Designing an antibody Fv against a cyanobacterial DUF4926 protein

The target is a DUF4926 domain-containing protein from Cyanophyceae: MNETIKLLDVVALTEDLPEVNLYRGQVGTIVEILAGGKAFEVEFCDPSGRTYESLGLQPEQFIVLYFAPVSRAYSSFQVNEPR

The starting heavy and light chains, each numbered sequentially, are: VH: QVQLVESGGGLVQPGGSLRLSCAASGLTVRRNYMNWVRQAPGKGLEWVSVIQTDGSTNYADSVKGRFTISRHNSKNTLYLEMNSLRPEDTAVYYCARQLPIVSVGMTVWGQGTTVTVSS VL: DIQLTQSPSSLSASVGDRVTITCQASQDISDNLNWYQQKPGKAPKLLIYDADYLRTGVPSRFSASGSGTDFTFTISSLQPEDIATYYCQHDDGSDSGTATFGGGTKVEIK

This is the structural model for those sequences.
Amino acid sequence: MNETIKLLDVVALTEDLPEVNLYRGQVGTIVEILAGGKAFEVEFCDPSGRTYESLGLQPEQFIVLYFAPVSRAYSSFQVNEPR
Amino acid sequence: QVQLVESGGGLVQPGGSLRLSCAASGLTVRRNYMNWVRQAPGKGLEWVSVIQTDGSTNYADSVKGRFTISRHNSKNTLYLEMNSLRPEDTAVYYCARQLPIVSVGMTVWGQGTTVTVSS
Amino acid sequence: DIQLTQSPSSLSASVGDRVTITCQASQDISDNLNWYQQKPGKAPKLLIYDADYLRTGVPSRFSASGSGTDFTFTISSLQPEDIATYYCQHDDGSDSGTATFGGGTKVEIK
């Protein structure tokens, strides 16, 4: 199942945005959900927590990051092979 | 934290000029639609001008030919140059950010700077 | 040009009352209508966009509806902190980047 993008999700850019000095892999935080989930305000902070850029992004421009293990169902490597 | 801070307001005589500034931090002025909105004492909000990401501009009829919106990209600052000022231009002037990719209104506002046009 | 007419221009209500404000556009603007709150001495604050989407962090007692030319903004149970002037606003989202505000509605507590 695709998960819903939520407030305070941590995300990484999937593309370069050189006009604002942002590049693929840079990490930001969802601070606002806009247009019914069609756009998001994403803040990019330095290590001290200071916002150095904030802009509107579409879901295709980032991926949600996790640093805790995600749950998934265990499955066997031999899942239901016919004999 | 995203912030817009206006400055440059003051007292000026009719026919005079002022330049307002709006310094942005935490967002890039060139990558947003930037607006000026004013509010005369005891009155409602009046949209004044916009500069879009491509540099195109538009103005309210009440200020066309007298006001010029511009920006300085390396200073990350929006400007409103006001010429031939009239008493009815007396107002608090706000700058406001509008996202270019969706129409959701003005999501970030400054606290305003006051312009008084009086003899 | 689009004109927005708000009604009423002011109102007084008691804490807990339902408050309703209307905004009428001079022509069909679809859902392209936003609502702002401005408390005395402060900058305006966007509450609702595209007629009925509540902005993140805005209390659920605020709501709005409408399409076309007739729009309604509602506070379901008025609180003391809701004393403010409320504005509707239309963006000409197609091309010019222009904006229009309604005349405002001042809300006071009896």
């Amino acid at each position: 199942m695709n998960e819903t993008i939520k407030l305070l999700d941590v995300v990484a850019l999937t593309e370069d945005l050189p006009e604002v000095n942002l590049y693929r892999g840079q990490v930001g935080t969802i601070v606002e959900i806009l247009a019914g989930g069609k756009a998001f305000e994403v803040e990019f902070c330095d290590p001290s927590g200071r916002t150095y850029e904030s802009l509107g992004l579409q879901p295709e421009q980032f991926i949600v990051l996790y640093f805790a293990p995600v749950s998934r169902a265990y499955s066997s490597f031999q899942v239901n092979e016919p004999r | 934290q995203v912030q817009l801070v206006e400055s440059g307001g003051g007292l000026v005589q009719p026919g005079g000029s002022l330049r307002l500034s709006c310094a942005a931090s935490g967002l890039t002025v060139r990558r947003n639609y930037m607006n000026w909105v004013r509010q005369a004492p005891g009155k409602g909000l009046e949209w004044v001008s916009v500069i879009q990401t491509d540099g195109s501009t538009n103005y309210a009829d009440s200020v066309k030919g007298r006001f010029t919106i511009s920006r300085h990209n390396s200073k990350n600052t929006l400007y409103l140059e006001m010429n031939s000022l009239r008493p009815e231009d007396t107002a608090v002037y706000y700058c406001a950010r509008q996202l270019p990719i969706v129409s959701v209104g003005m999501t970030v506002w400054g606290q305003g700077t006051t312009v008084t046009v009086s003899s | 040009d689009i004109q927005l007419t708000q009604s009423p221009s002011s109102l007084s209500a008691s804490v807990g009352d339902r408050v309703t404000i209307t905004c009428q556009a001079s022509q069909d603007i679809s859902d392209n209508l936003n609502w702002y709150q401005q408390k005395p001495g402060k900058a305006p604050k966007l509450l609702i966009y595209d007629a009925d989407y509540l902005r993140t962090g805005v209390p659920s007692r605020f709501s709005a509806s409408g399409s076309g030319t007739d729009f309604t903004f509602t506070i379901s149970s008025l609180q003391p902190e809701d004393i403010a002037t409320y504005y509707c606003q239309h963006d000409d989202g197609s091309d010019s980047g222009t904006a229009t505000f309604g005349g405002g509605t001042k809300v006071e507590i009896k």

Every structure and binding effect described here is a prediction, and none has been measured.

Q: True or false: the heavy V102F variant would outperform the starting design in binding the target.

A: False, it is predicted to underperform. Heavy V102, in CDR-H3, rests against target A35 and A39. With phenylalanine there, the model cannot place the antibody reliably, so there are no new contacts to inspect. A plausible inference is that a ring is too bulky for a spot that valine already fills. The starting design remains the current lead.

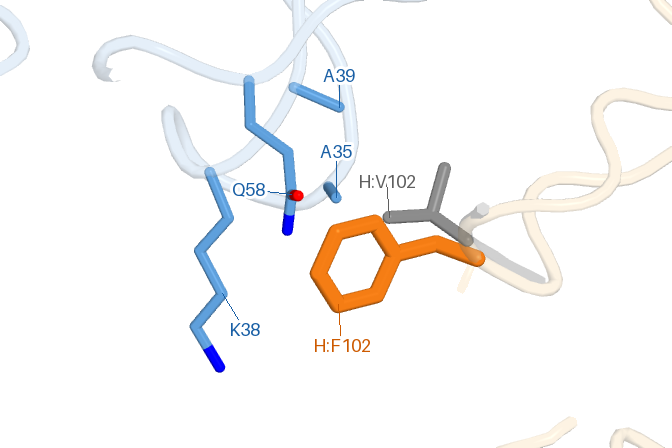
Heavy V102F near target A35, K38, A39 and Q58, with the old side chain gray, the new one orange and target residues blue. These views use one predicted model apiece and draw its polar contacts as dashes; the text goes by what most predictions agree on, which may be fewer bonds.

Q: Would heavy I101V be a gain or a loss for binding?

A: Neither one, by prediction. Heavy I101, also in CDR-H3, lies against target G56 and L57. Valine, one carbon shorter, keeps G56 and lets go of L57, while heavy Q1 loses its backbone hydrogen bond with target T51. Those contacts seem to matter little here. The edit is not kept.

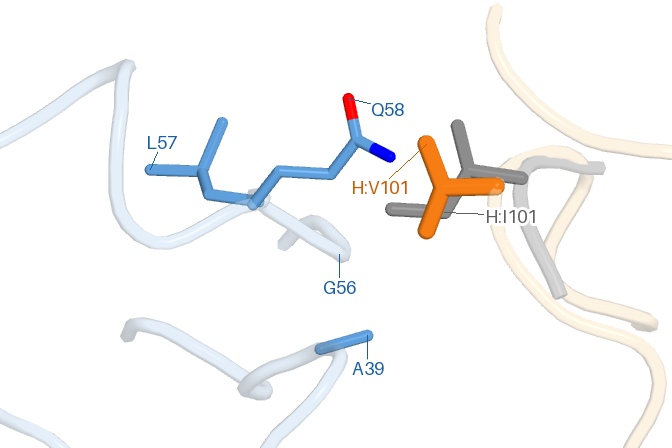
Heavy I101V beside target A39, G56, L57 and Q58.

Q: After heavy T28M + V102L + V104R, does binding go down?

A: Yes, predicted binding falls steeply. In the current lead, heavy T28 of CDR-H1 touches target V20 and hydrogen-bonds to target E53 through both backbone and side chain. Methionine lacks the hydroxyl for that side-chain bond. Leucine adds bulk at heavy 102, and arginine brings a long, charged group to heavy 104, which grazes the nonpolar target L34 and A35. The variant has no dependable modelled position, and any of the edits could be responsible. None is kept.

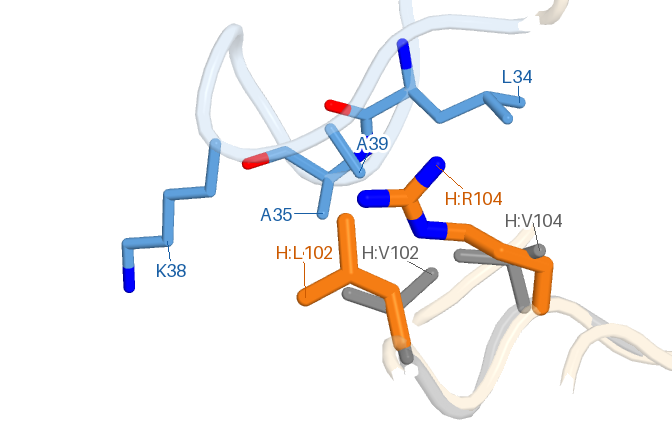
Heavy V102L + V104R, overlaid on the earlier design's pose, with target L34, A35, K38 and A39.

Q: Would swapping the current lead for the heavy G26A variant improve our hit?

A: Yes, a predicted improvement. Heavy G26, in CDR-H1, makes a backbone-to-backbone hydrogen bond with target S54, which lies in a strand. Alanine preserves that bond and adds contact with target T51 and Y52, although heavy Q1 loses its bond to T51. The new methyl group probably helps by filling space beside the strand, and it may also steady the loop. This variant becomes the current lead.

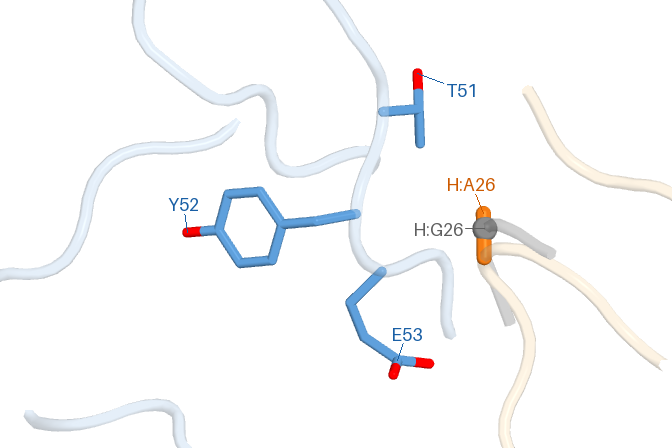
Heavy G26A next to target T51, Y52 and E53.

Q: Can you tell me whether light Y49N damages the interface?

A: Yes, predicted binding suffers. Light Y49, a framework residue, covers target L34 and A35 and hydrogen-bonds to the backbone of A35. The smaller asparagine only brushes A35, and light R55 and T56 both lose some contact with target E32. New contacts from heavy R31 to target E19 and from heavy L99 to target G56 evidently do not compensate. With these neighbors, the ring seems to help seat the light chain, and it stays.

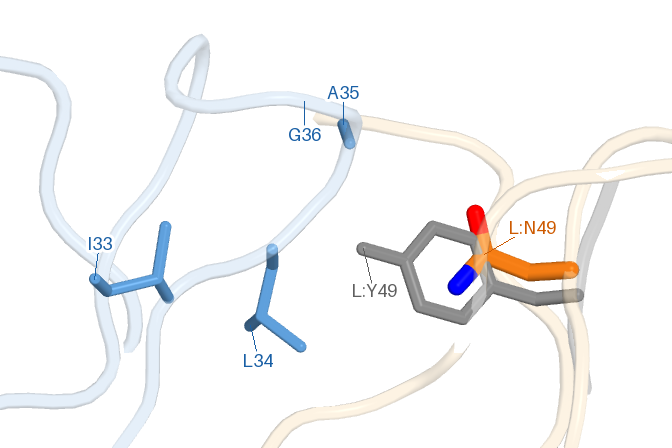
Light Y49N facing target I33, L34, A35 and G36.

Q: Would heavy L99Q + I101W + V104Y + light Y49V bind more weakly than the current lead, or more strongly?

A: Probably neither, as the predictions are roughly equal. In CDR-H3, heavy Q99 settles against target L34, which leucine only skimmed. Heavy Y104 trades valine's contact with target A35 for E32 and L34, and hydrogen-bonds to E32. However, heavy W101 and light V49 make no lasting contact. Heavy V102 also slips off target A39, light Y53 off target G36, and light R55 partly off E32. Gains and losses may be cancelling, and the current lead stands.

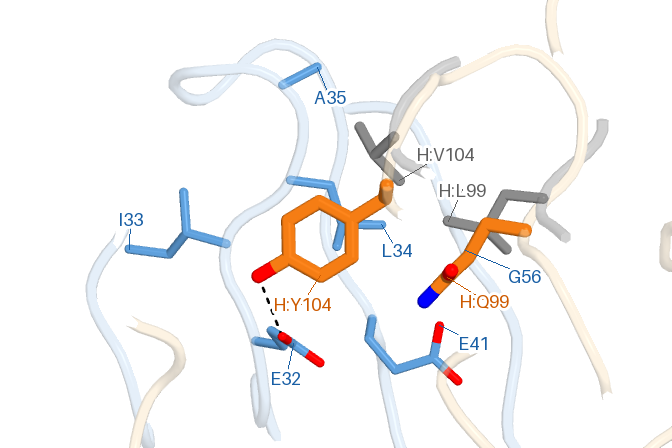
Heavy V104Y + L99Q among target E32, I33, L34, A35, E41 and G56.

Q: True or false: heavy T28V + L99H + V102W + light T56F would outperform the current lead.

A: False, it is predicted to do far worse, and its placement on the target is uncertain. Valine mimics the shape of heavy T28 but lacks the hydroxyl that bonds to target E53. Rings arrive at heavy 99, heavy 102 and light 56, where a compact CDR-L2 threonine sat against target L7 and E32. Tryptophan at heavy 102 is a suspect, given the phenylalanine result, but its effect is not isolated. All are set aside.

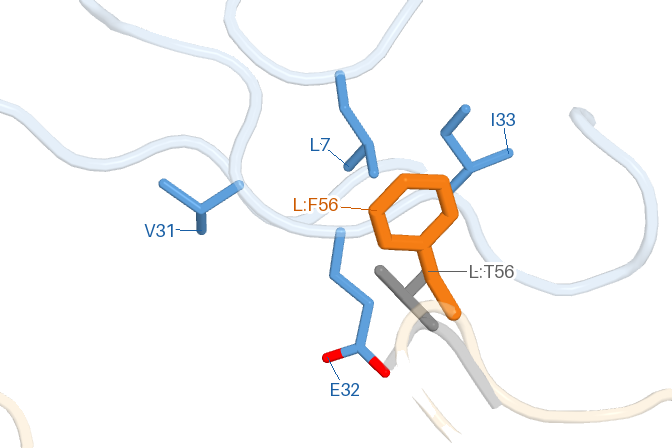
Light T56F, overlaid on the earlier design's pose, with target L7, V31, E32 and I33.

Q: Would heavy T28I + R97Y + I101F + light Y49S be a gain or a loss?

A: A large predicted loss. Heavy T28 again gives up its hydroxyl, and tyrosine cannot replace the salt bridge from heavy R97, at the base of CDR-H3, to target E41. Phenylalanine enlarges heavy 101, while serine removes the light-chain ring covering target L34 and A35. No trustworthy complex emerges, so we cannot apportion the blame. The current lead is unchanged.

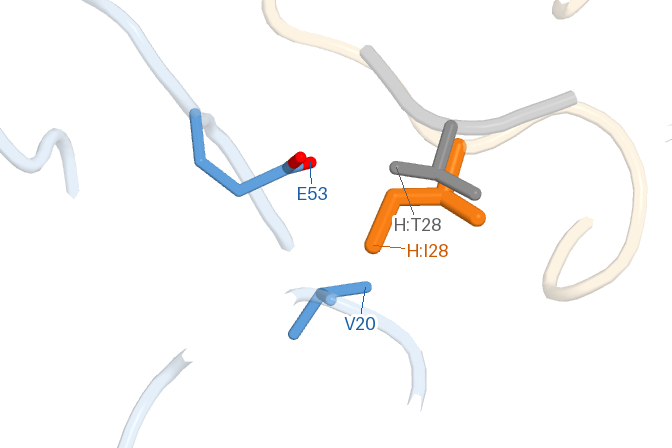
Heavy T28I, overlaid on the earlier design's pose, with target V20 and E53.

Q: After heavy R31V + Q98T + L99V, does binding go down?

A: No, predicted binding rises sharply. Heavy R31, in CDR-H1, forms a salt bridge with target E19 and touches V20, and valine keeps only the V20 contact. Heavy V99 sits against target L34, where leucine made glancing contact. Heavy 98 has no persistent contact before or after, and light Y49 gains a hydrogen bond to the backbone of target G36.

Compact nonpolar side chains may suit V20 and L34, and an exposed salt bridge often contributes little because water competes for both charges. We cannot credit any one edit, but all three enter the current lead.

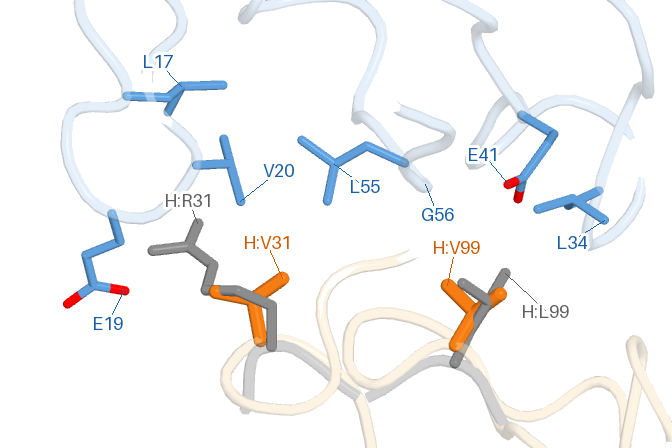
Heavy R31V + L99V with target L17, E19, V20, L34, E41, L55 and G56.

Q: Would swapping the current lead for heavy L27S + light R55D + T56H improve our hit?

A: No, it is a major predicted setback, with no reliable binding arrangement. Light R55, in CDR-L2, forms a salt bridge with target E32, so aspartate would probably be repelled there. Histidine displaces light T56, which touches target L7 and E32 and bonds to the backbone of I33. Heavy L27 hardly meets the target, though it may support CDR-H1. The charge reversal is a reasonable but unproven explanation, and nothing is kept.

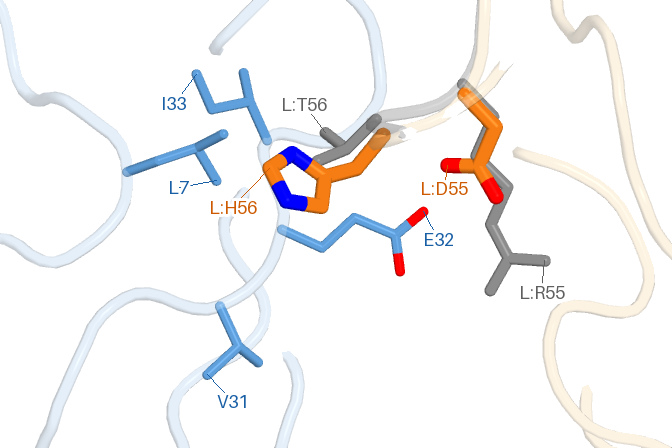
Light T56H + R55D, overlaid on the earlier design's pose, with target L7, V31, E32 and I33.

Q: Does heavy A26G + V104I + light G93Y damage the interface?

A: Yes, binding is expected to suffer. Glycine at heavy 26 keeps the backbone bond to target S54 but loses T51 and Y52. Heavy I104 touches target L34 and A35 just as valine does, and light 93, in CDR-L3, stays clear of the target. The missing methyl is the likeliest cause, since adding it alone helped earlier. We keep the current lead.

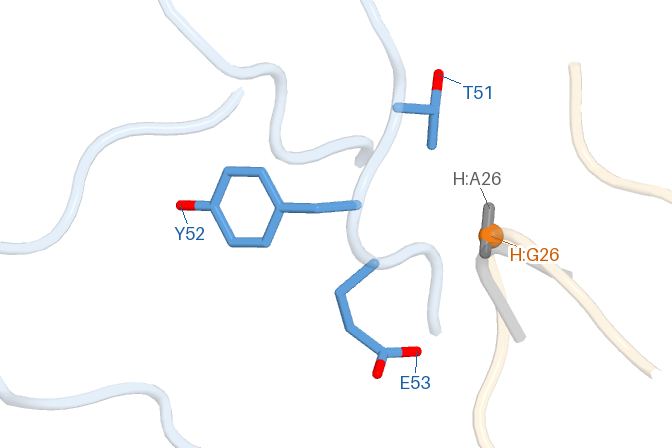
Heavy A26G beside target T51, Y52 and E53.

Q: Would heavy V102I bind more weakly than the current lead, or more strongly?

A: More weakly, according to the prediction. Isoleucine still contacts target A35 and A39, but heavy V99 loses its hold on target L34. Even one extra carbon may nudge CDR-H3 out of place, which fits the poor showing of every larger residue tried here. Valine stays.

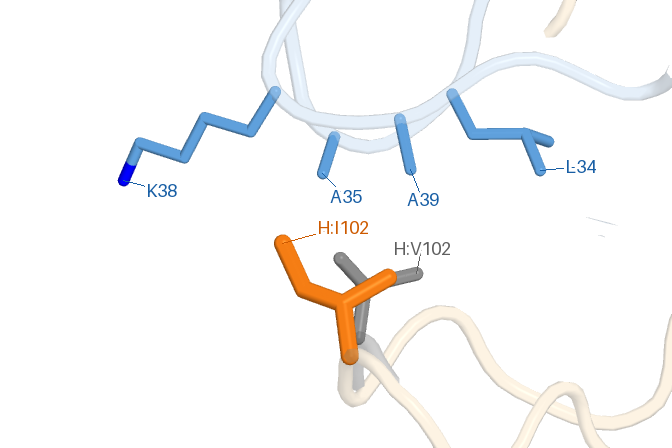
Heavy V102I near target L34, A35, K38 and A39.

Q: True or false: heavy A26G + V99L + light G97S would outperform the current lead.

A: False, it is predicted to fall short. Heavy 26 again loses target T51 and Y52, and leucine at heavy 99 meets target G56 instead of L34. Light 97, in CDR-L3, has no stable contact either way, yet light Y49 and T56 lose their hydrogen bonds to the backbone of target G36 and I33, respectively. Both heavy edits undo earlier changes, so either could contribute. The variant is dropped.

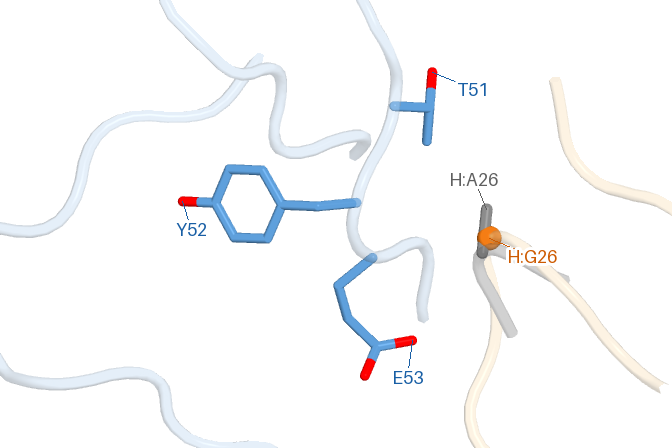
Heavy A26G shown with target T51, Y52 and E53.

Q: Would heavy A26G + V31T + I101L be a gain or a loss?

A: A large loss in predicted binding. Besides the contacts surrendered at heavy 26, heavy L101 fails to hold target A39 and L57 as isoleucine does. Heavy V102 also loses A39, and light T56 loses its bond to target I33. Heavy T31 still touches target V20. Leucine branches farther from the backbone than isoleucine and may fit less well, though this variant cannot separate that effect. The current lead stays.

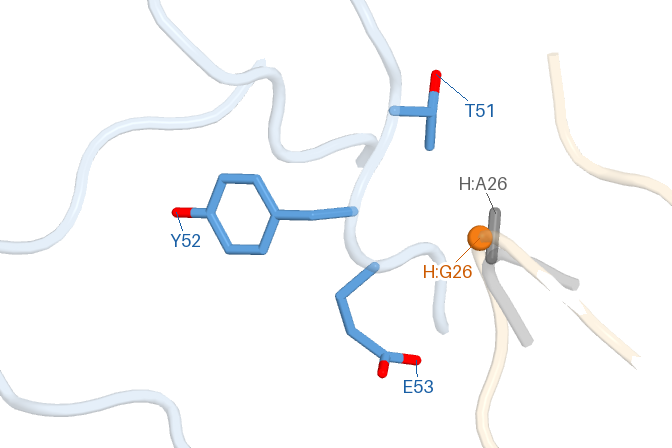
Heavy A26G and the neighboring target T51, Y52 and E53.

Q: After heavy I101V + light Y49N + R55K + T98S, does binding go down?

A: No, it is predicted to go up. Heavy V101 moves from target A39 and L57 to Q58, and heavy V99 adds target G56. Light N49 gives up most of tyrosine's contacts but hydrogen-bonds to the backbone of target A35. Light K55 stays against target E32 without the salt bridge, while light T56 exchanges its bond to target I33 for backbone and side-chain hydrogen bonds to E32. Light 98, in CDR-L3, remains uninvolved.

On earlier designs, heavy I101V alone was neutral and light Y49N alone was harmful, so their effects may depend on their surroundings. The contacts do not fully explain the gain. All four edits are carried forward.

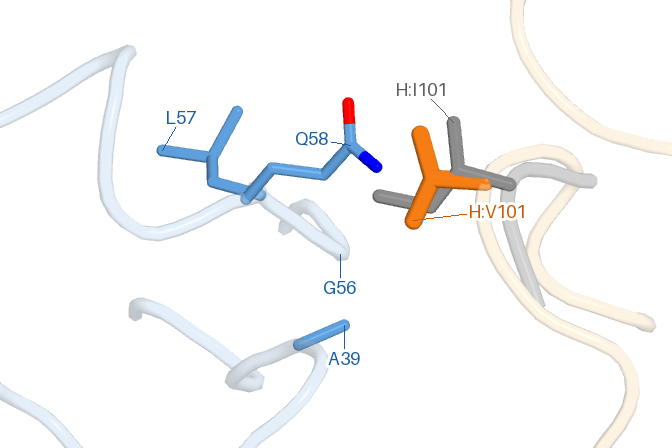
Heavy I101V with target A39, G56, L57 and Q58.

That variant is the best overall, with a confidently modelled interface and far better predicted binding than the start. It carries heavy G26A + R31V + Q98T + L99V + I101V and light Y49N + R55K + T98S.

Its sequence is: VH: QVQLVESGGGLVQPGGSLRLSCAASALTVRVNYMNWVRQAPGKGLEWVSVIQTDGSTNYADSVKGRFTISRHNSKNTLYLEMNSLRPEDTAVYYCARTVPVVSVGMTVWGQGTTVTVSS VL: DIQLTQSPSSLSASVGDRVTITCQASQDISDNLNWYQQKPGKAPKLLINDADYLKTGVPSRFSASGSGTDFTFTISSLQPEDIATYYCQHDDGSDSGSATFGGGTKVEIK

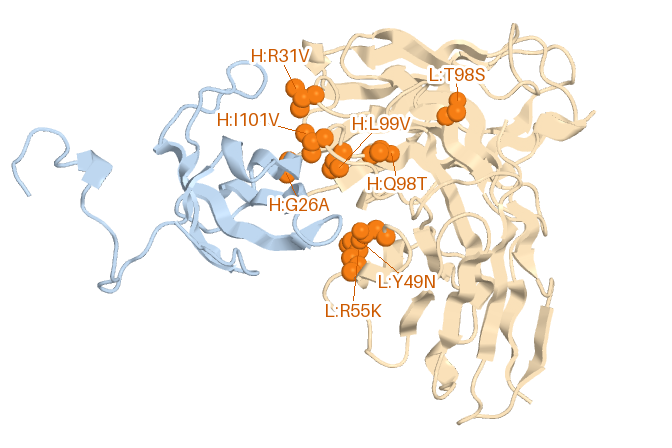
The whole final complex, with the target pale blue, the binder pale orange and side chains that differ from the start as orange spheres.

So what does this target want from a binder? Along target T51 to S54, the predictions favor alanine over glycine at heavy 26, with its backbone bond intact. They favor keeping threonine at heavy 28 for target E53 and arginine at heavy 97 for target E41, although both were only replaced alongside other edits. The best design offers compact valines to target V20 from heavy 31, and to the surface around target L34, A35, A39, G56 and Q58 from heavy 99, 101, 102 and 104.

On the light chain, the predictions favor arginine or lysine at 55 and threonine at 56, facing target E32. Light 49 does best when it hydrogen-bonds to the backbone of target A35, using tyrosine or, in the right company, asparagine. They argue most clearly against anything larger than valine at heavy 102 and, more tentatively, against an acid at light 55 or a ring at light 56.